# Reading a nanobody interface with Vibrio RaiA

The target is the ribosome-associated translation inhibitor RaiA from Vibrio: MIKINSNSLEVTDAIRAHADKVIGKISEHFHMDSANISYSAEGSQFKAVIEFRSGKLQATGTATDHDLYKALTDSANKVERQLKDQKEKSL

The starting binder is a nanobody (VHH): EVQLVESGGGLVQPGRSLTLSCAASGFTGGINKWGWYRQAPGKQRELVAAILGGSPLYADSVKGRFTISRDNAKNSIYLQMNSLRPEDTALYYCAAHDDTDRKLYWGQGTQVTVSS

Structure prediction before any mutation:
């Protein structure tokens, strides 16, 4: 299940579409049990946080950018890297 | 030289409308993020609305009352503010992120005062 929230900003269809895309890329290599996405405005930038669970593996990626979509993408990339590192250590 | 020039602020009664304008000049690249921030006395500057990659994004406090739009031919954005409330009183700033130099540019601000 993908859950998306923001304390002070609306959740738009464009943001949902982008979230589906970036989570989808992670899901190509790691089965998704759940994904939680949150974002907020921090000063002139956007902060994005993605939490992802795949069986016993879980990761949290955080990124900040003037472009919310880039912040979401960067957060997802960090999640995937963490999941890959965890899988390699469990071998 | 990069400039953002806001206009359209003023004193209005609660429940009335105002339209803010922001004209851009001197940008070397495209504008990826272009929007409005506001700062009330004693408060931190907060995002009101922005156009990101062609899609508008609003703060929850203004959703349904404010509409942001972009006119590329006039190199401008607008903020239509309807059903104004005293808590909308603030200095409103236009801000734009230049894709090429990756800098965020700010206007000088236009005052909106909502009072009886």
């Amino acid at each position: 299940m993908i859950k998306i929230n923001s304390n002070s900003l609306e959740v738009t269809d464009a943001i949902r579409a982008h979230a589906d895309k970036v989570i989808g890329k992670i899901s190509e290599h790691f089965h998704m049990d759940s994904a939680n996405i949150s974002y907020s405005a921090e000063g002139s930038q956007f902060k994005a946080v993605i939490e992802f669970r795949s069986g016993k593996l879980q990761a949290t990626g955080t990124a900040t950018d003037h472009d919310l979509y880039k912040a979401l993408t960067d957060s997802a990339n960090k999640v995937e890297r963490q999941l890959k590192d965890q899988k390699e250590k469990s071998l | 030289e990069v400039q953002l020039v806001e206009s359209g602020g003023g004193l209005v009664q609660p429940g009335r409308s105002l339209t803010l304008s922001c004209a851009a000049s001197g940008f070397t690249g495209g504008i990826n993020k272009w929007g409005w921030y506001r700062q009330a006395p004693g408060k931190q500057r907060e995002l009101v609305a922005a156009i990101l990659g062609g899609s508008p994004l609003y703060a929850d406090s203004v959703k349904g009352r404010f509409t942001i739009s972009r006119d590329n031919a006039k190199n401008s954005i607008y903020l239509q503010m309807n059903s104004l409330r005293p808590e909308d009183t603030a200095l409103y700033y236009c801000a734009a992120h230049d894709d090429t130099d990756r800098k965020l540019y700010w206007g000088q601000g236009t005052q909106v005062t909502v009072s009886s």

Numbering is sequential along each chain and follows no antibody scheme. The site centers on target Phe46, a strand residue surrounded by binder Lys33, Leu47, Leu52 and Leu57. On one side, the target loop from Ser8 to Glu10 forms backbone hydrogen bonds with binder Tyr58 and Asp60, and a salt bridge with binder Lys63. On the other side lie the loops carrying target Ser44, His66 and Asp67, next to Leu68 and Tyr69 in a helix.

All structures and binding outcomes here are predictions from a modeled interface, not measurements. Each variant is made from and compared with the baseline, the best design so far.

## 1. K33Y, L52I, A59W

This variant is predicted to bind far more weakly than the starting design, which stays the baseline. Binder Lys33 normally hydrogen bonds to the target's Ser44 backbone and joins Leu52 against target Phe46, while binder Ala59 only grazes target Ser8 and Leu9. The variant has no reliable pose. Two new aromatic rings may crowd the interface, but the effects cannot be separated.

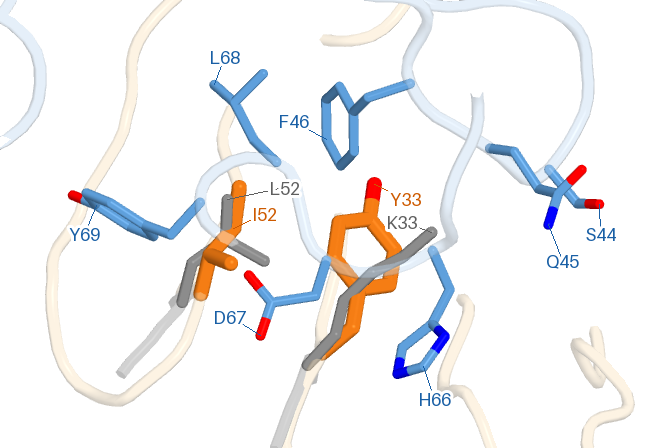
L52I and K33Y near target Ser44, Phe46 and Tyr69, with old side chains gray, new ones orange and target residues blue. Dashes in these pictures mark polar contacts in a single prediction; the discussion ignores those that don't recur across predictions.

## 2. D99K

Predicted affinity rises with D99K, and it joins the baseline. Neither side chain at this CDR3 position keeps steady contact with the target. Elsewhere, binder Asn32 and Lys33 settle against target Asp67 and His66, respectively, and binder Tyr37 hydrogen bonds to the target's Ser44 backbone. Binder Leu47 loses target Ala41. The charge reversal probably acts indirectly, through loop shape or longer-range electrostatics.

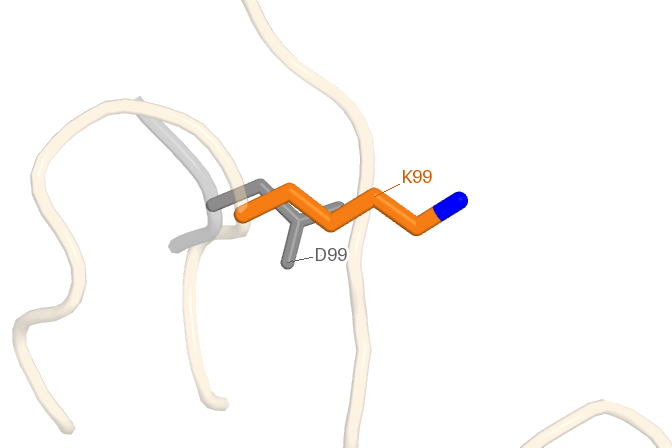
D99K, with no target residue near enough to draw.

## 3. K33Y

On its own, K33Y comes out far behind in the prediction and is dropped. The CDR1 lysine donates a hydrogen bond to the target's Ser44 backbone and lies along target Phe46 and His66. With tyrosine, the binder cannot be placed with confidence. A rigid, neutral ring is plausibly a poor substitute for a flexible chain with a positive tip.

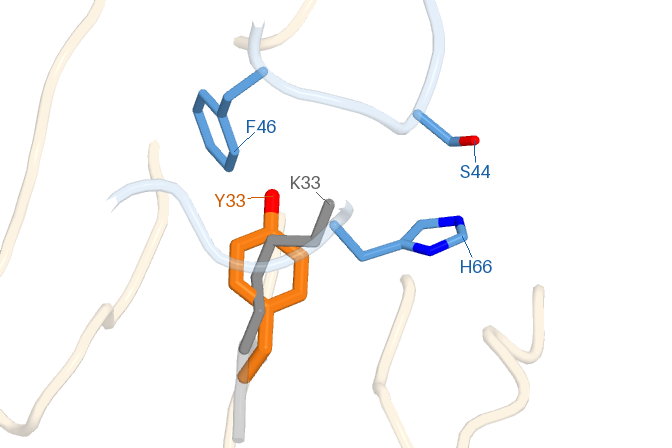
K33Y beside target Ser44, Phe46 and His66.

## 4. L104Y

L104Y is predicted to weaken binding, so the binder keeps Leu104. Tyrosine preserves the leucine's contact with target His66 and also reaches target Ser44. However, binder Tyr37 loses its hydrogen bond to Ser44, binder Lys33 leaves His66, and binder Arg102 leaves target Lys70. The larger ring seems to gain its contact at its neighbors' expense.

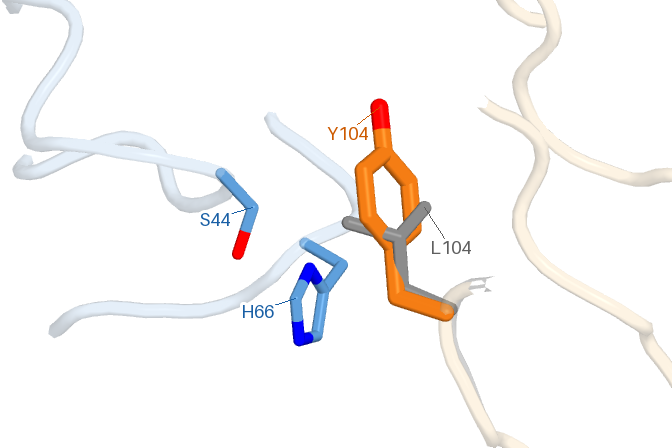
L104Y with target Ser44 and His66.

## 5. N32S

Predicted affinity is essentially unchanged by N32S, and the baseline stays as it is. Binder Asn32 rests against target Asp67 and hydrogen bonds to it, whereas the shorter serine hardly reaches it. That bond apparently adds little here, as often happens when water can satisfy the same polar groups.

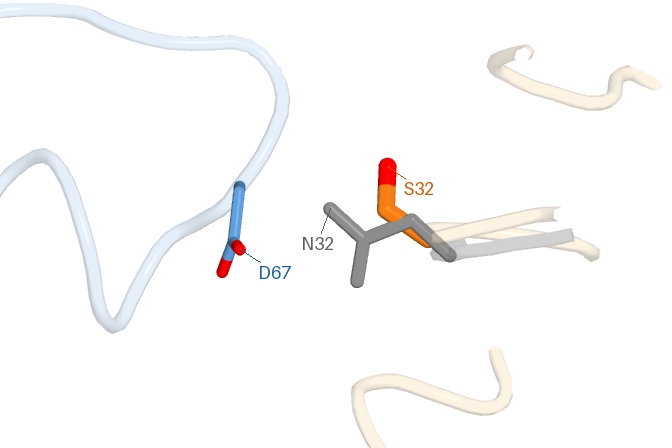
N32S next to target Asp67.

## 6. K33R

The K33R variant is predicted to bind much more weakly and is set aside. The lysine's contacts with target Ser44, Phe46 and His66 give way to an uncertain pose. Arginine keeps the positive charge, so charge alone seems insufficient. Its broader guanidinium group may not fit among this baseline's side chains.

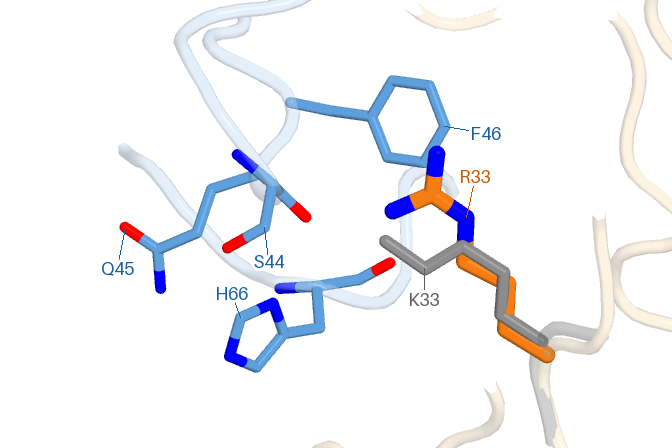
K33R laid onto the earlier design's pose, near target Ser44, Phe46 and His66.

## 7. L52R

With L52R, predicted affinity falls sharply, and the baseline holds. Binder Leu52, in CDR2, sits against the rings of target Phe46 and Tyr69. No dependable complex emerges with arginine, probably because it brings a long, charged side chain into a hydrophobic spot where shedding water is costly.

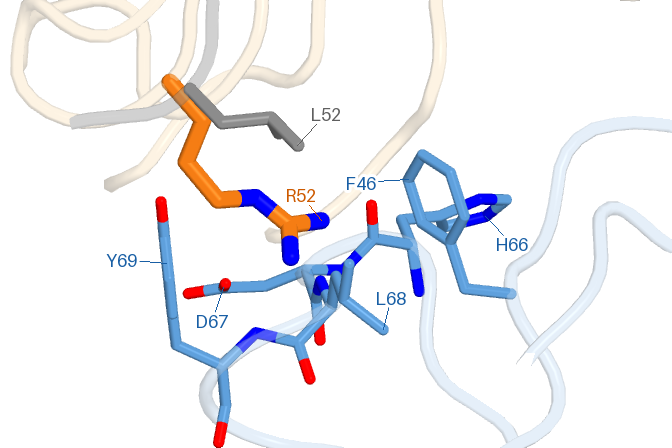
L52R overlaid on the earlier pose, with target Phe46, Leu68 and Tyr69.

## 8. L52N, H97R, L104Y

Together these come out far behind in the prediction, and none is kept. In the baseline, binder Leu52 touches target Phe46 and Tyr69, while binder His97 and Leu104 meet target His66. The new contacts are too uncertain to read. L104Y is already unfavorable alone, and a polar asparagine beside two aromatic rings may add to the cost. The share due to H97R is unknown.

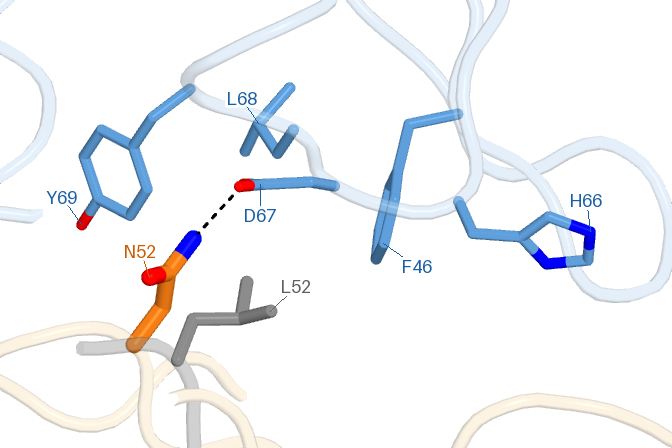
L52N near target Phe46, Asp67 and Tyr69.

## 9. H97Y

H97Y is predicted to strengthen binding and is carried forward with D99K. Both the old and new rings lie against target His66. Tyrosine may offer a better aromatic surface, but the contacts do not really explain the gain. The other changes are losses: binder Asn32 no longer nestles against target Asp67, and binder Arg102 gives up its salt bridge to target Asp65 and its contact with target Lys70.

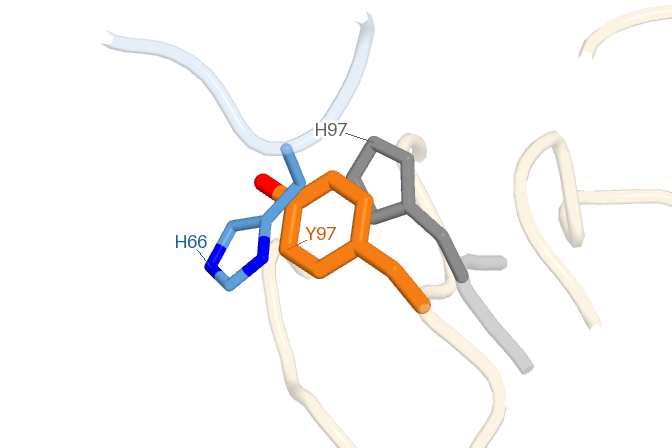
H97Y beside target His66.

## 10. L57Y, Y58P, Y97V

Predicted affinity falls steeply for this combination, leaving the baseline in place. Binder Leu57 normally touches target Glu10 and Phe46, binder Tyr58 pairs its backbone with Glu10, and binder Tyr97 meets target His66. The variant finds no convincing pose. Proline lacks a backbone NH and could disrupt the pairing, though the size changes at 57 and 97 may matter as much.

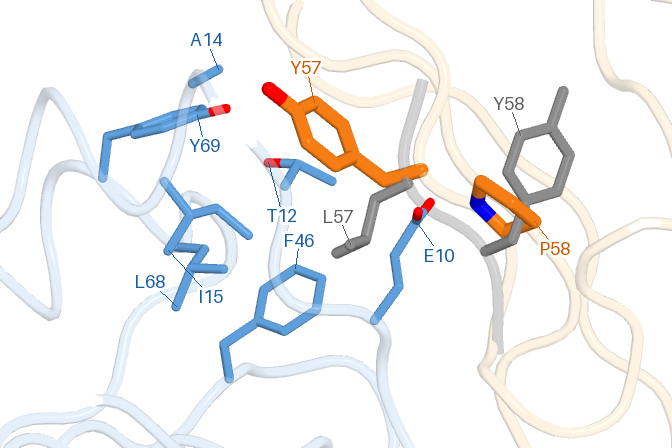
L57Y and Y58P placed on the earlier pose, near target Glu10, Ile15 and Phe46.

## 11. L57I, A59L, Y97S

This set is predicted to bind far more weakly and is not adopted. With no trustworthy pose, only the old contacts offer clues. Isoleucine shifts the branch point beside target Glu10 and Phe46, leucine adds bulk where alanine skims target Ser8 and Leu9, and serine removes the ring facing target His66. Any of these could contribute.

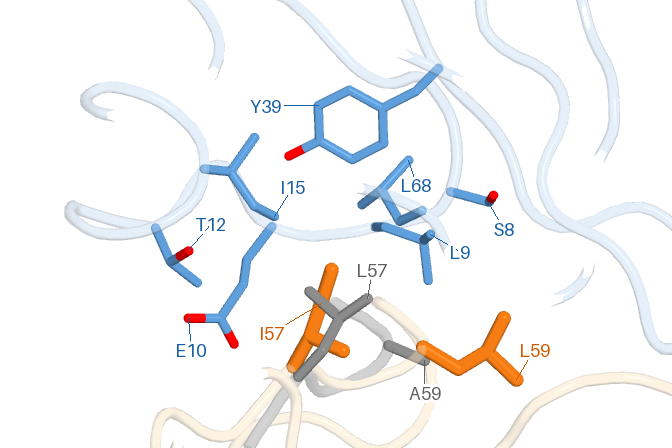
L57I and A59L with target Ser8, Leu9 and Glu10.

## 12. K33R, L52I, D101V

This variant is predicted to bind more tightly, and all three replacements enter the baseline. Binder Lys33 had been hydrogen bonding to target His66 and the Ser44 backbone. Arg33 bonds to the backbone of both and still touches target Phe46. Binder Ile52 keeps the leucine's contacts with target Phe46 and Tyr69 and adds Asp67. Binder position 101 has no steady target contact before or after, and binder Tyr37 loses its bond to Ser44.

Compare variant 6, where K33R alone is strongly unfavorable. Ile52 may make room for arginine, but Val101 and Tyr97 also distinguish the two designs, so no single replacement gets the credit.

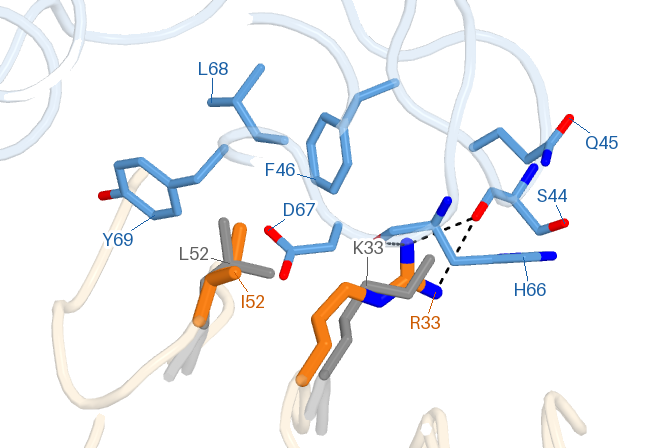
K33R and L52I among target Ser44, Phe46, His66, Asp67 and Tyr69.

## 13. N32S, R33Y, I52L

The prediction puts this variant far behind, so the baseline stands. Binder Tyr33 still touches target Phe46 but lacks arginine's hydrogen bonds to the Ser44 and His66 backbone. Binder Ser32 loses the bond to target Asp67, binder Leu52 trades Asp67 for target Leu68, and binder Trp106 picks up target Ser44. Given variants 3 and 5, position 33 is the likeliest cause, although it is not isolated here.

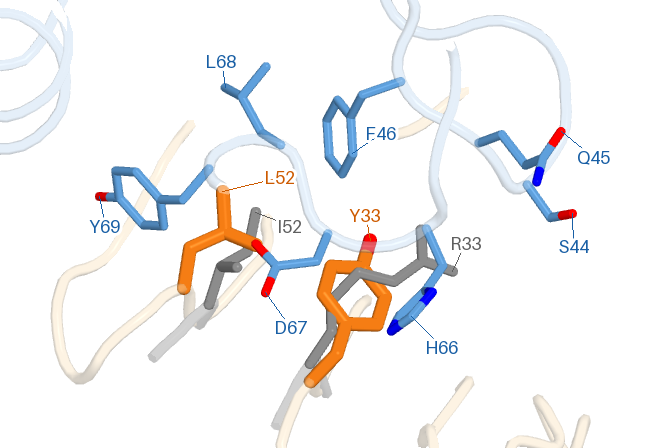
I52L and R33Y near target Ser44, Phe46, His66 and Leu68.

## 14. R33E, I52L, L57V

These replacements are predicted to weaken binding greatly and are discarded. No reliable pose is available, but glutamate cannot donate the hydrogen bonds that binder Arg33 gives to the target backbone at Ser44 and His66. The other two replacements alter side chains around target Phe46 and may loosen that cluster.

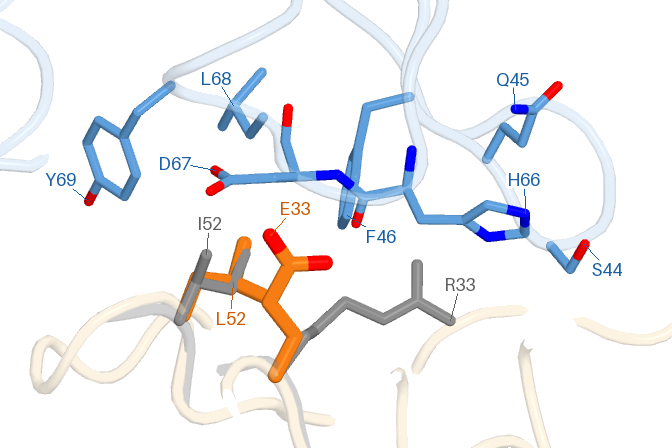
I52L and R33E superimposed on the earlier pose, with target Ser44, Phe46 and His66.

## 15. L57Y

Predicted affinity falls a long way with L57Y alone, and binder Leu57 stays. Leucine fits against target Glu10 and Phe46, whereas tyrosine leaves the complex poorly defined, suggesting too little room for the ring. This replacement could by itself account for variant 10, so that result says little about proline.

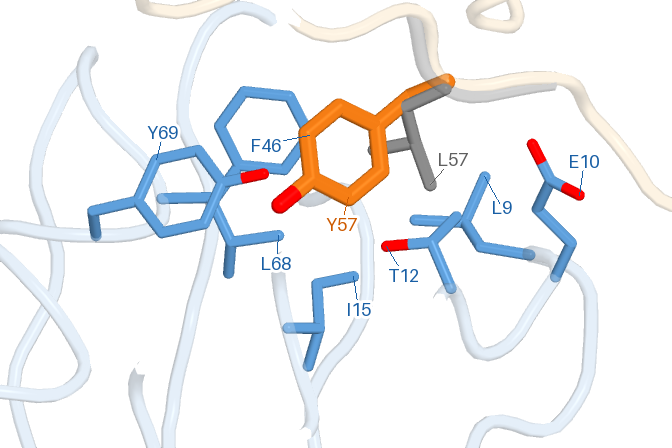
L57Y laid onto the earlier pose, beside target Glu10, Ile15 and Phe46.

## 16. N32S, S55D, T100V

This combination comes out behind in the prediction and is not carried forward. Binder Ser55 only brushes target Ala14 and Tyr69, while Asp55 contacts both and hydrogen bonds to Tyr69. Binder Ser32 loses the bond to target Asp67, and position 100 has no steady contact either way. Partly burying a carboxylate may cost more than the new bond returns, but the contacts do not settle the cause.

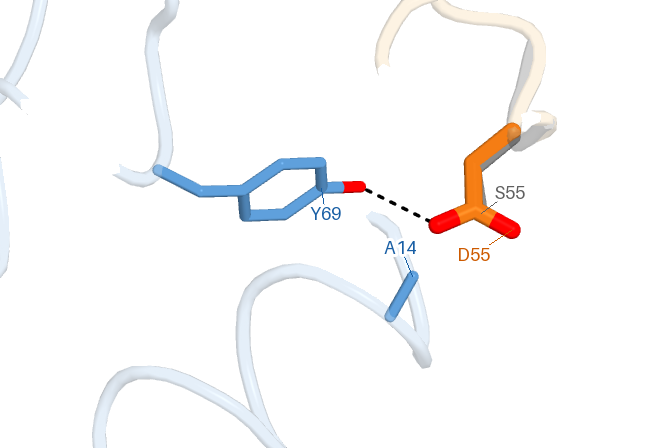
S55D with target Ala14 and Tyr69.

## 17. N32D

The N32D variant is predicted to bind much more weakly, so binder Asn32 remains. A hydrogen bond to target Asp67 is replaced by two negative charges close together. Since serine gives up that bond at little cost in variant 5, repulsion is the more likely explanation.

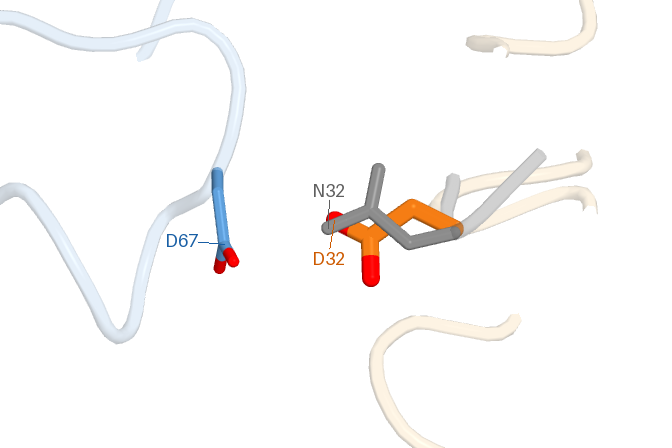
N32D beside target Asp67.

## The best design and what the target favors

Variant 12 is the best overall, carrying K33R, L52I, H97Y, D99K and D101V. It comes out far ahead of the start in the prediction, with a moderately confident modeled interface.

Its sequence is: EVQLVESGGGLVQPGRSLTLSCAASGFTGGINRWGWYRQAPGKQRELVAAIIGGSPLYADSVKGRFTISRDNAKNSIYLQMNSLRPEDTALYYCAAYDKTVRKLYWGQGTQVTVSS

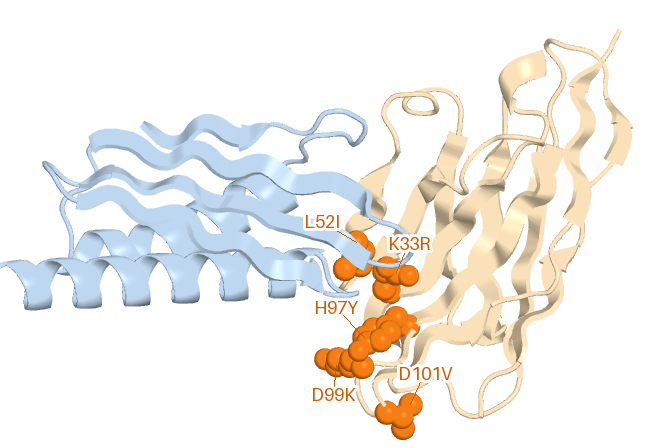
The whole final complex, with the target pale blue, the binder pale orange and side chains that differ from the start as orange spheres.

The predictions favor closely fitted aliphatic side chains around target Phe46, supplied by binder Leu47, Ile52 and Leu57. Binder position 33 does best with a long, positive hydrogen bond donor that reaches the target's Ser44 backbone and His66. Lysine serves, while arginine is favored only in the design that also has Ile52, Tyr97 and Val101, so those are best kept together.

At the edges, the favored design sets binder Tyr97 and Leu104 against target His66 and a neutral polar residue at 32 beside target Asp67. Binder Tyr58, Asp60 and Lys63 hold the target's Ser8 to Glu10 loop through backbone hydrogen bonds and a salt bridge, though none is tested alone. Away from direct contact, lysine is preferred to aspartate at binder position 99.

The predictions argue against tyrosine at binder positions 33, 57 and 104, arginine at 52, and a negative charge at 32 or, less certainly, at 33. They also caution against judging a replacement by the contact it adds, since the variants carrying Tyr104 or Asp55 can gain local contacts and still lose predicted affinity.